Mutating a nanobody against Segregation/condensation protein A

The target is Segregation/condensation protein A from Eubacteriales, or possibly one domain of it: MDYFKINKYSSIEENILYISKNIIELLKGSEKEFGKIVELYEKKFFTEMSVNIETSIYLAILFLFGIGKIDIENKKIKLVVE

The starting binder is a nanobody, numbered sequentially and not by an antibody scheme: EVQLVESGGGLVQAGGSLRLFCAASGFTFSNAIMAWLRQAPGKRREWVAYILSRGRAEYADSVRDRFTISRDNAKNTVSLQMNSLKPEDTAIYFCAAFDIRIDPITGYLYATVHWGQGTQVTVSS

Modelled complex:
């Protein structure tokens, strides 16, 4: 499990895409604040929370927002229906 | 200063083709995820395609098999070949960059998102 994070055999981009897919799964059913997403991500994927994984989650959220798959209202992050 | 300049838009009949281009400057293009998004009148901006720095591409279902994204890291350009165009492809098309960097002092990742001003594509029936 310690190798779930970015390593020399996967690009930063590939890891961001992987994390993005996992975030979409966490957002099914309800919108959540960033801190809750980090908490749930760590629990579901059995990784110790680190500065690197929290940063990677932030980058994935920025990516998903930039491509229009999520939206942010009143500090809540939610899936865009479609 | 970062610049993304789209070109190649225009009017085309349904079933036709267009090729869009995006010229990039002011950041390390070869490290960025490049994307095309579009916004039709009265609709939200939606993604069309993105392409990773080493060439892996992904497409929205509505354009899969009709559109092809490509990049030229030597020329700092990304393009979108659009075939079998439909009236519902009518939109302003935007080039975007997800500029992922490593802070040289801390070693941490950070990113900046850049958008172009867009180019109009109109598909007549």
């Amino acid at each position: 499990m310690d190798y779930f994070k970015i390593n020399k055999y996967s690009s930063i981009e590939e890891n961001i895409l992987y994390i993005s897919k996992n975030i979409i799964e966490l957002l099914k059913g309800s919108e959540k604040e960033f801190g809750k997403i980090v908490e749930l991500y760590e629990k579901k994927f059995f990784t110790e929370m680190s500065v690197n994984i929290e940063t990677s989650i932030y980058l994935a959220i920025l990516f998903l927002f930039g491509i229009g798959k999520i939206d942010i209202e009143n500090k809540k992050i939610k899936l865009v229906v479609e | 200063e970062v610049q993304l300049v789209e070109s190649g838009g225009g009017l085309v009949q349904a079933g036709g083709s267009l090729r869009l281009f995006c010229a990039a400057s002011g950041f390390t293009f070869s490290n960025a995820i490049m994307a095309w998004l579009r916004q039709a009148p009265g609709k939200r901006r939606e993604w069309v395609a993105y392409i990773l720095s080493r060439g892996r591409a992904e497409y929205a279902d509505s354009v899969r098999d009709r559109f092809t994204i490509s990049r030229d890291n030597a020329k700092n350009t990304v393009s979108l070949q659009m075939n079998s165009l439909k009236p519902e492809d009518t939109a302003i098309y935007f080039c975007a960059a997800f500029d992922i960097r490593i802070d040289p002092i801390t070693g941490y990742l950070y990113a900046t998102v850049h958008w172009g001003q867009g180019t109009q594509v109109t598909v007549s029936s």

All structures and binding effects here come from computation, not from measurement.

The first mutant carries L52F in the binder's CDR2 loop, where Leu52 rests against the target's Glu13 and Leu17. Does this mutation weaken or strengthen the association? It is predicted to weaken it, so the starting binder remains the parent sequence. The mutant cannot be placed reliably on the target, which leaves its contacts unknown. A rigid ring may fit this spot less well than a branched aliphatic side chain.

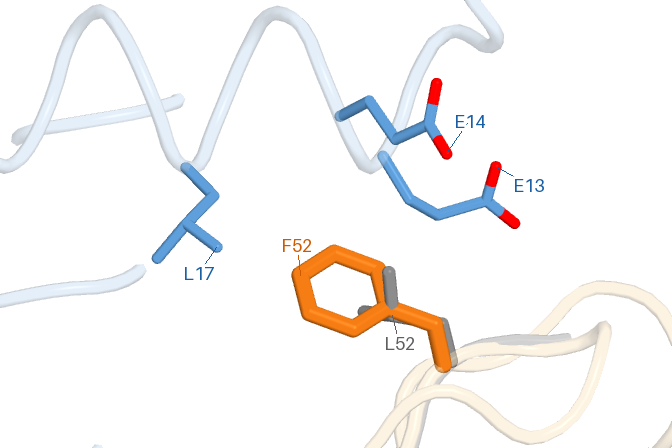
L52F near the target's Glu13, Glu14 and Leu17, with the old side chain in gray, the new one in orange and target residues in blue. In every panel, a dashed line is a polar contact in that particular model; the discussion ignores those that don't recur across predictions.

Arg56, also in CDR2, lies against the target's Glu14 and forms a salt bridge with it, but sits near the like charge of the target's Lys21. Is binding preserved in the R56W mutant? No, predicted binding is reduced, and arginine stays. No dependable structure emerges, but tryptophan cannot form a salt bridge, and that loss probably outweighs any relief from repulsion.

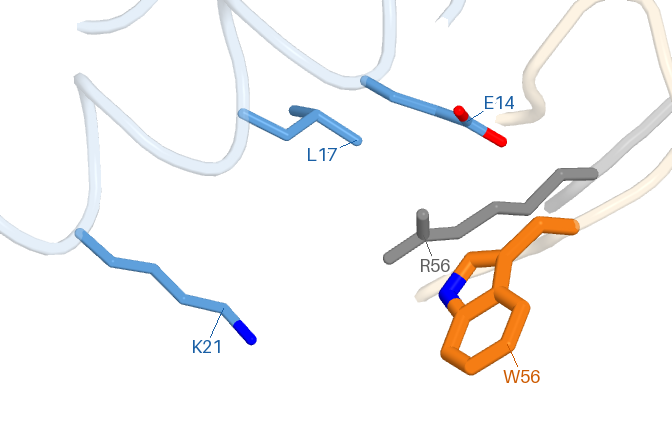
R56W beside the target's Glu14, Leu17 and Lys21.

L52H puts a polar ring where the binder's Leu52 meets the target's Glu13 and Leu17. Does binding rise? No, it is predicted to fall sharply, and the mutation is dropped. Where the histidine would sit is uncertain, though it is likely a poorer partner than leucine for the nonpolar side chain of Leu17.

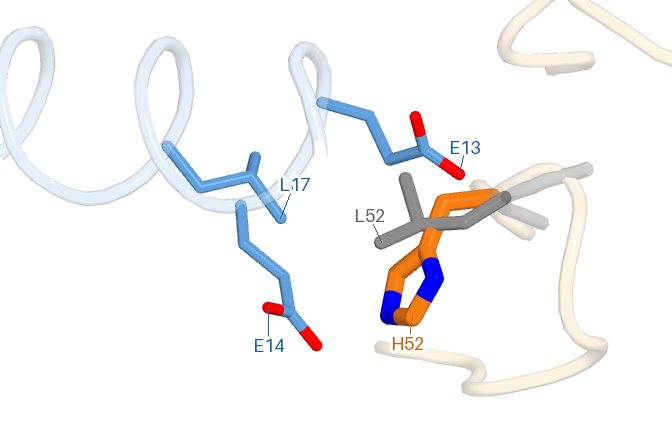
L52H with the target's Glu13, Glu14 and Leu17.

If you tried L52E, giving a negative charge to that same contact with the target's Glu13 and Leu17, what would you anticipate? The prediction is a decline in binding, so the parent sequence stands. The complex is too uncertain to show contacts. Plausibly, glutamate gives up hydrophobic packing and is also repelled by the target's Glu13 and Glu14.

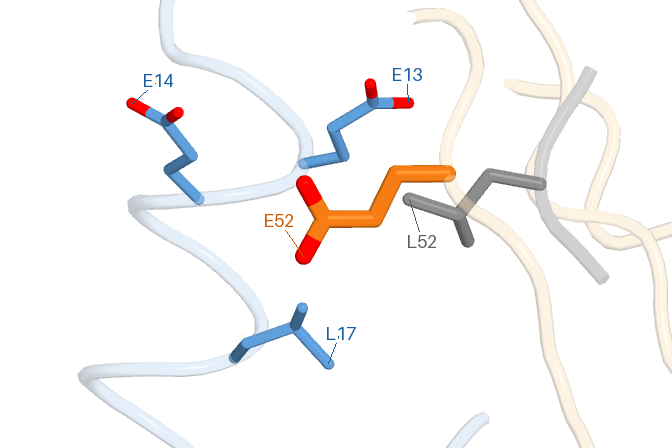
L52E alongside the target's Glu13, Glu14 and Leu17.

In the binder's CDR3 loop, Val113 touches the target's Leu62. Is the effect of V113L on affinity enhancing, neutral or detrimental? It is computed to be enhancing, and this mutant becomes the parent sequence. Leu113 keeps the contact with Leu62 and also reaches Phe65 and Gly66 on the same target helix. The extra carbon appears to let it cover a nonpolar surface that valine is too short to span.

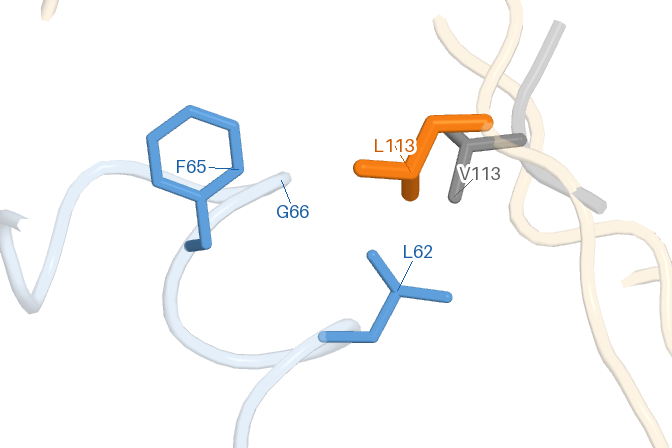
V113L with the target's Leu62, Phe65 and Gly66.

Ile33 in CDR1 sits against the target's Glu13 and Phe63. How would I33Y change the binder's engagement with the target? It greatly weakens predicted engagement, and isoleucine is retained. No trustworthy arrangement of the two proteins results. Since Ile33 meets two helical stretches of the target at once, there may be too little room for a tyrosine ring.

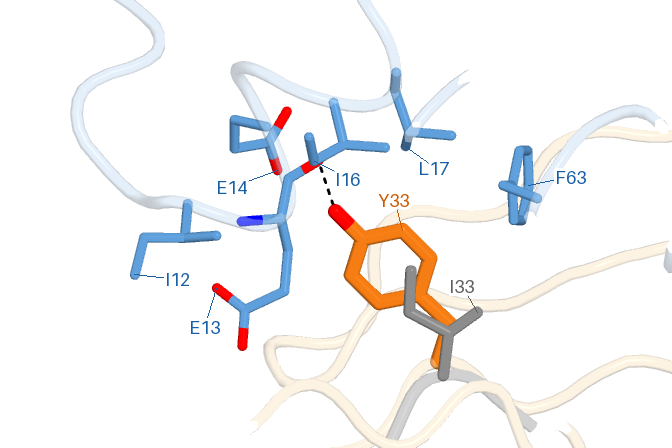
I33Y among the target's Ile12, Glu13, Glu14, Ile16, Leu17 and Phe63.

The binder's Tyr50, in CDR2, contacts the target's Leu17, Phe63 and Ile67. Does Y50R weaken or strengthen the association? It is predicted to weaken it severely, so tyrosine stays. The mutant's contacts cannot be assigned, but the tyrosine's partners are all hydrophobic. Arginine would probably take a broad ring away from them and bring in a charge that they cannot balance.

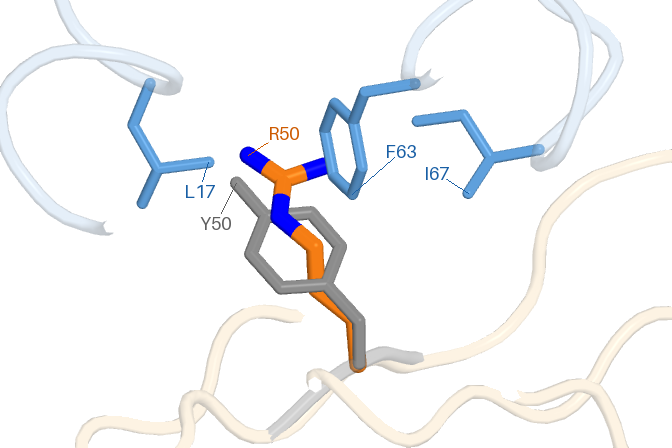
Y50R laid onto the parent sequence's pose, with the target's Leu17, Phe63 and Ile67.

L52Y offers the target's Glu13 and Leu17 a ring with a hydroxyl group in place of the binder's Leu52. Is binding preserved? No, computed binding is much reduced, and the parent sequence is unchanged. The modelling yields no convincing complex. Tyrosine may be too long and flat for a site that accommodates leucine.

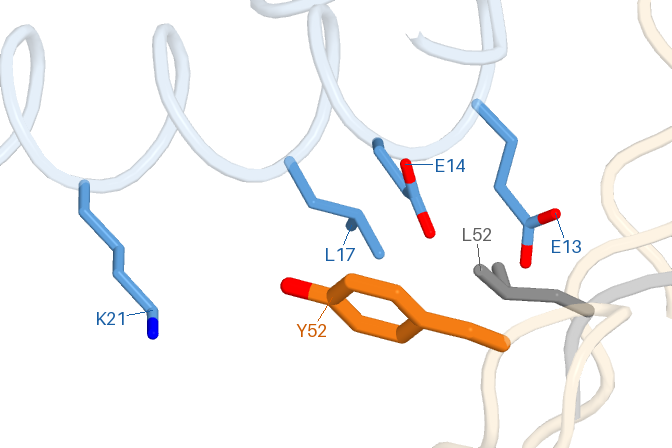
L52Y near the target's Glu13, Glu14, Leu17 and Lys21.

Leu109 in CDR3 leans on the target's Ile12 and Leu59. Does binding rise after L109P? Yes, it is predicted to rise, and the parent sequence now carries V113L/L109P. In this mutant, Pro109 keeps the target's Leu59 and touches Thr55 in place of Ile12. That exchange alone does not explain the gain. Proline restricts the backbone, so it may help hold the loop in a shape that suits the target.

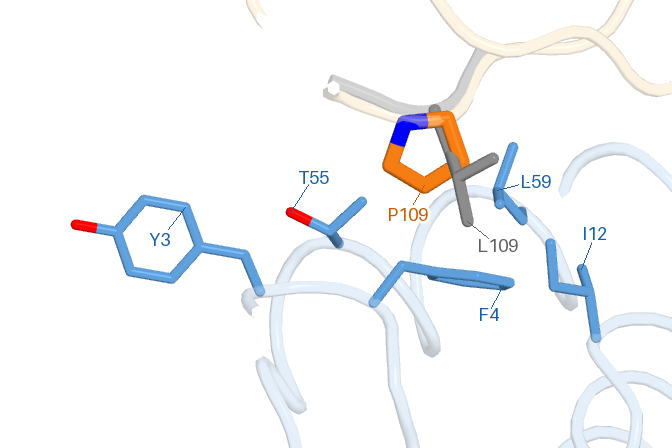
L109P with the target's Tyr3, Phe4, Ile12, Thr55 and Leu59.

Phe98, near the beginning of CDR3, now contacts the target's Ile16, Leu62 and Phe63. If you tried F98L, what would you expect for binding? The prediction is an improvement, making V113L/L109P/F98L the parent sequence. Leu98 itself touches only Phe63, but the binder's Asn31, Ile100 and Ile102 all gain contact with the target's Tyr9. The smaller side chain may let the loops settle differently against the target, so it pays to look beyond the mutated residue.

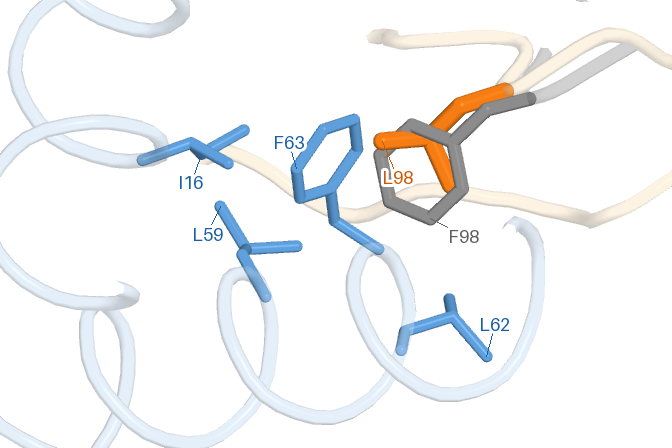
F98L beside the target's Ile16, Leu59, Leu62 and Phe63.

In this parent sequence, the binder's Leu52 still rests on the target's Glu13 and Leu17. Would you class L52F in this setting as enhancing, neutral or detrimental? It is strongly detrimental to predicted affinity and is not kept. Phe52 retains both partners and also reaches the target's Phe63, so the contacts do not account for the loss. The ring may fit only with strain, which would agree with the results for histidine and tyrosine.

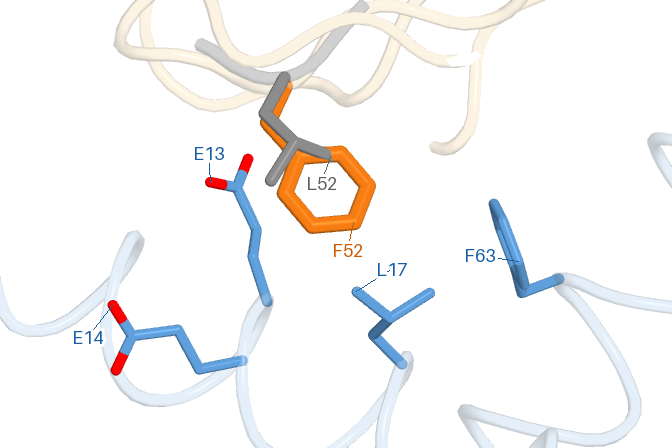
L52F with the target's Glu13, Glu14, Leu17 and Phe63.

Tyr108 in CDR3 lies against Asn52, in a loop of the target, and forms a hydrogen bond with it. How would Y108E change engagement? It leaves modelled engagement about the same, and the parent sequence keeps tyrosine. Glu108 only grazes the target's Asn52 and Thr55, which suggests that the hydrogen bond adds little, perhaps because water can take its place.

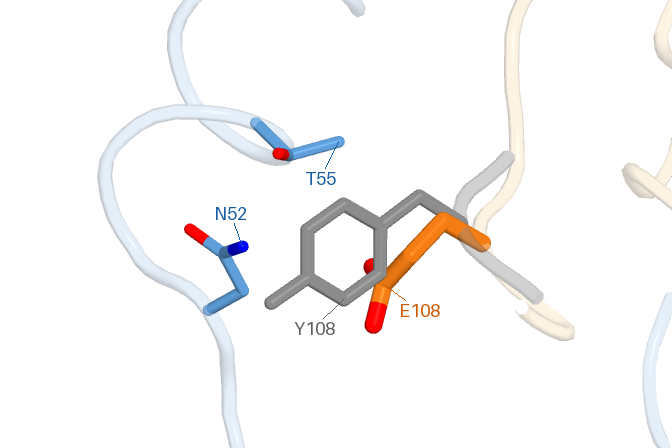
Y108E near the target's Asn52 and Thr55.

Ala111 in CDR3 makes only faint contact with the target's Leu59 and Leu62. Does A111H weaken or strengthen the association? It is predicted to weaken it greatly, so alanine stays. No reliable placement of this mutant is found. A light contact need not mean spare room, and histidine may be too bulky or too polar to sit beside these leucines.

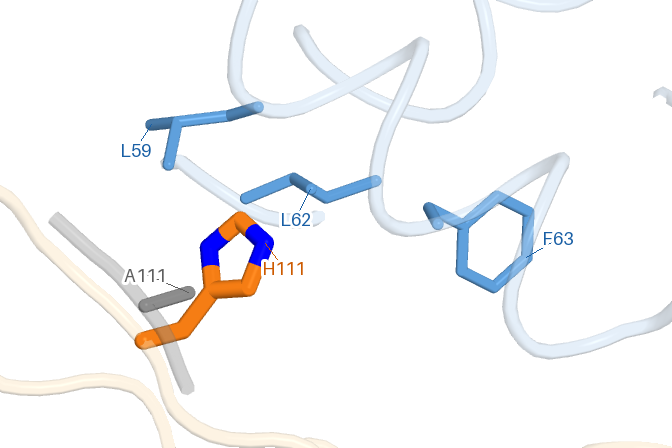
A111H with the target's Leu59, Leu62 and Phe63.

I33L shifts the branch point of the binder's Ile33, which touches the target's Glu13 and Phe63. Is binding preserved? Yes, predicted binding is essentially preserved, though the mutation is not carried forward. Leu33 keeps Phe63 and loses Glu13, while the binder's Ile100 picks up Glu13 and its Arg56 settles against the target's Glu14. These shifts may offset one another. Set beside I33Y, the result suggests that this position prefers a medium-sized aliphatic side chain.

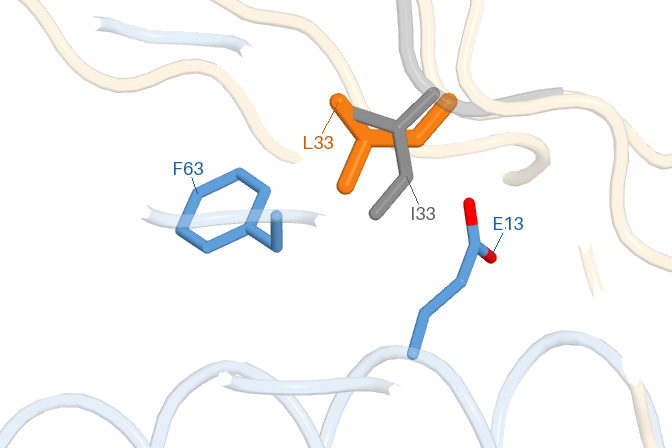
I33L beside the target's Glu13 and Phe63.

Ser53 in CDR2 forms both backbone and side-chain hydrogen bonds with the target's Glu13. Does binding rise after S53R? No, it is computed to fall steeply, and serine is retained. Arg53 keeps the backbone bond, lies along Glu13 and forms a salt bridge with it. However, the binder's Arg56 loses its salt bridge to the target's Glu14, and its Asn31 and Ile100 come away from the target's Tyr9. Making room for arginine seems to cost more elsewhere than the new charge pair returns.

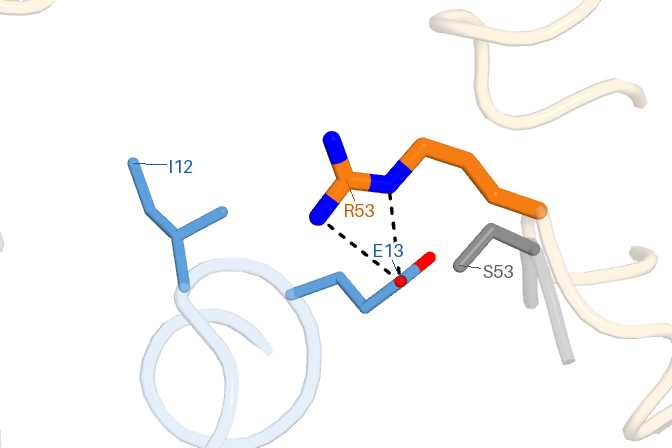
S53R with the target's Ile12 and Glu13.

The neighbouring binder residue, Arg54, only brushes the target's Lys5 and Ser10. What would you anticipate from R54S? There is essentially no change in predicted binding, and the parent sequence stands. Ser54 makes marginal contact with the target's Ser10 and Glu13, and the binder's Arg56 gains packing against the target's Glu14. Neither side chain at position 54 seems to contribute much.

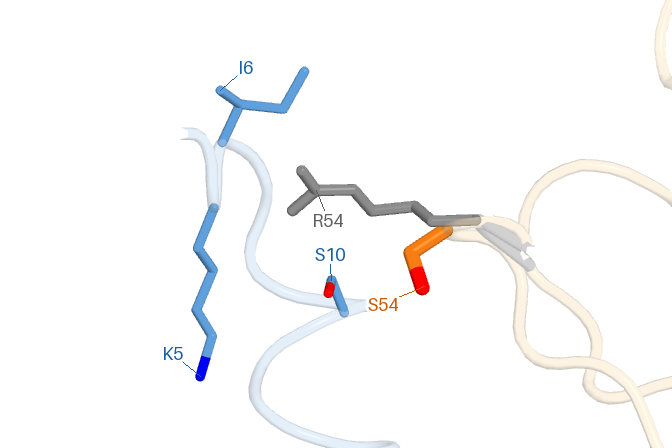
R54S near the target's Lys5, Ile6 and Ser10.

The best design overall is the V113L/L109P/F98L mutant: EVQLVESGGGLVQAGGSLRLFCAASGFTFSNAIMAWLRQAPGKRREWVAYILSRGRAEYADSVRDRFTISRDNAKNTVSLQMNSLKPEDTAIYFCAALDIRIDPITGYPYATLHWGQGTQVTVSS

It is predicted to bind far better than the starting nanobody, and its interface is modelled with moderate confidence.

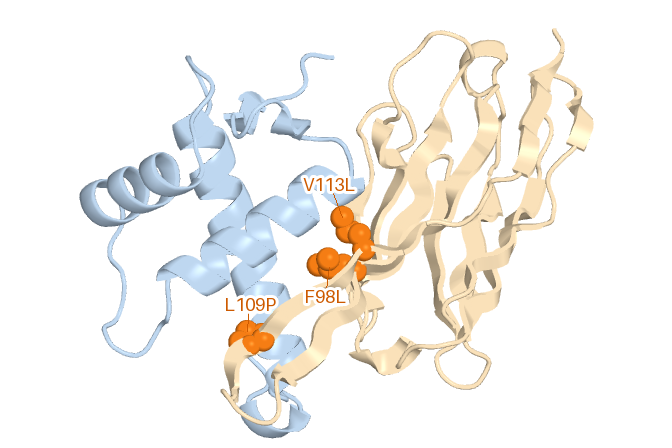
The whole final complex, with the target in pale blue, the binder in pale orange and the side chains of V113L/L109P/F98L as orange spheres.

For this target, the predictions favor a binder that covers the helical surface from Leu59 to Ile67 with nonpolar side chains of well-matched size. In CDR3, that means leucine at 98 against the target's Phe63, proline at 109 against its Ile12, Thr55 and Leu59 in the final model, and leucine at 113 across its Leu62, Phe65 and Gly66. The binder's Tyr50, Leu52 and an isoleucine or leucine at 33 extend this packing around the target's Leu17 and Phe63. At the target's acidic Glu13 and Glu14, the favored partners are a small hydrogen-bonding serine at 53 and a salt-bridging arginine at 56.

The final model also places the binder's Asn31, Ile100 and Ile102 on the target's Tyr9, its framework Leu37 and Trp47 on the target's Ile67, and its Arg44 in a salt bridge with the target's Asp71, although no mutant tests these positions. Binder positions 54 and 108 tolerate the replacements tried. The predictions argue against a ring or a negative charge at 52, a bulky ring at 33, 56 or 111, and arginine at 50 or 53, even where the larger residue adds a contact of its own.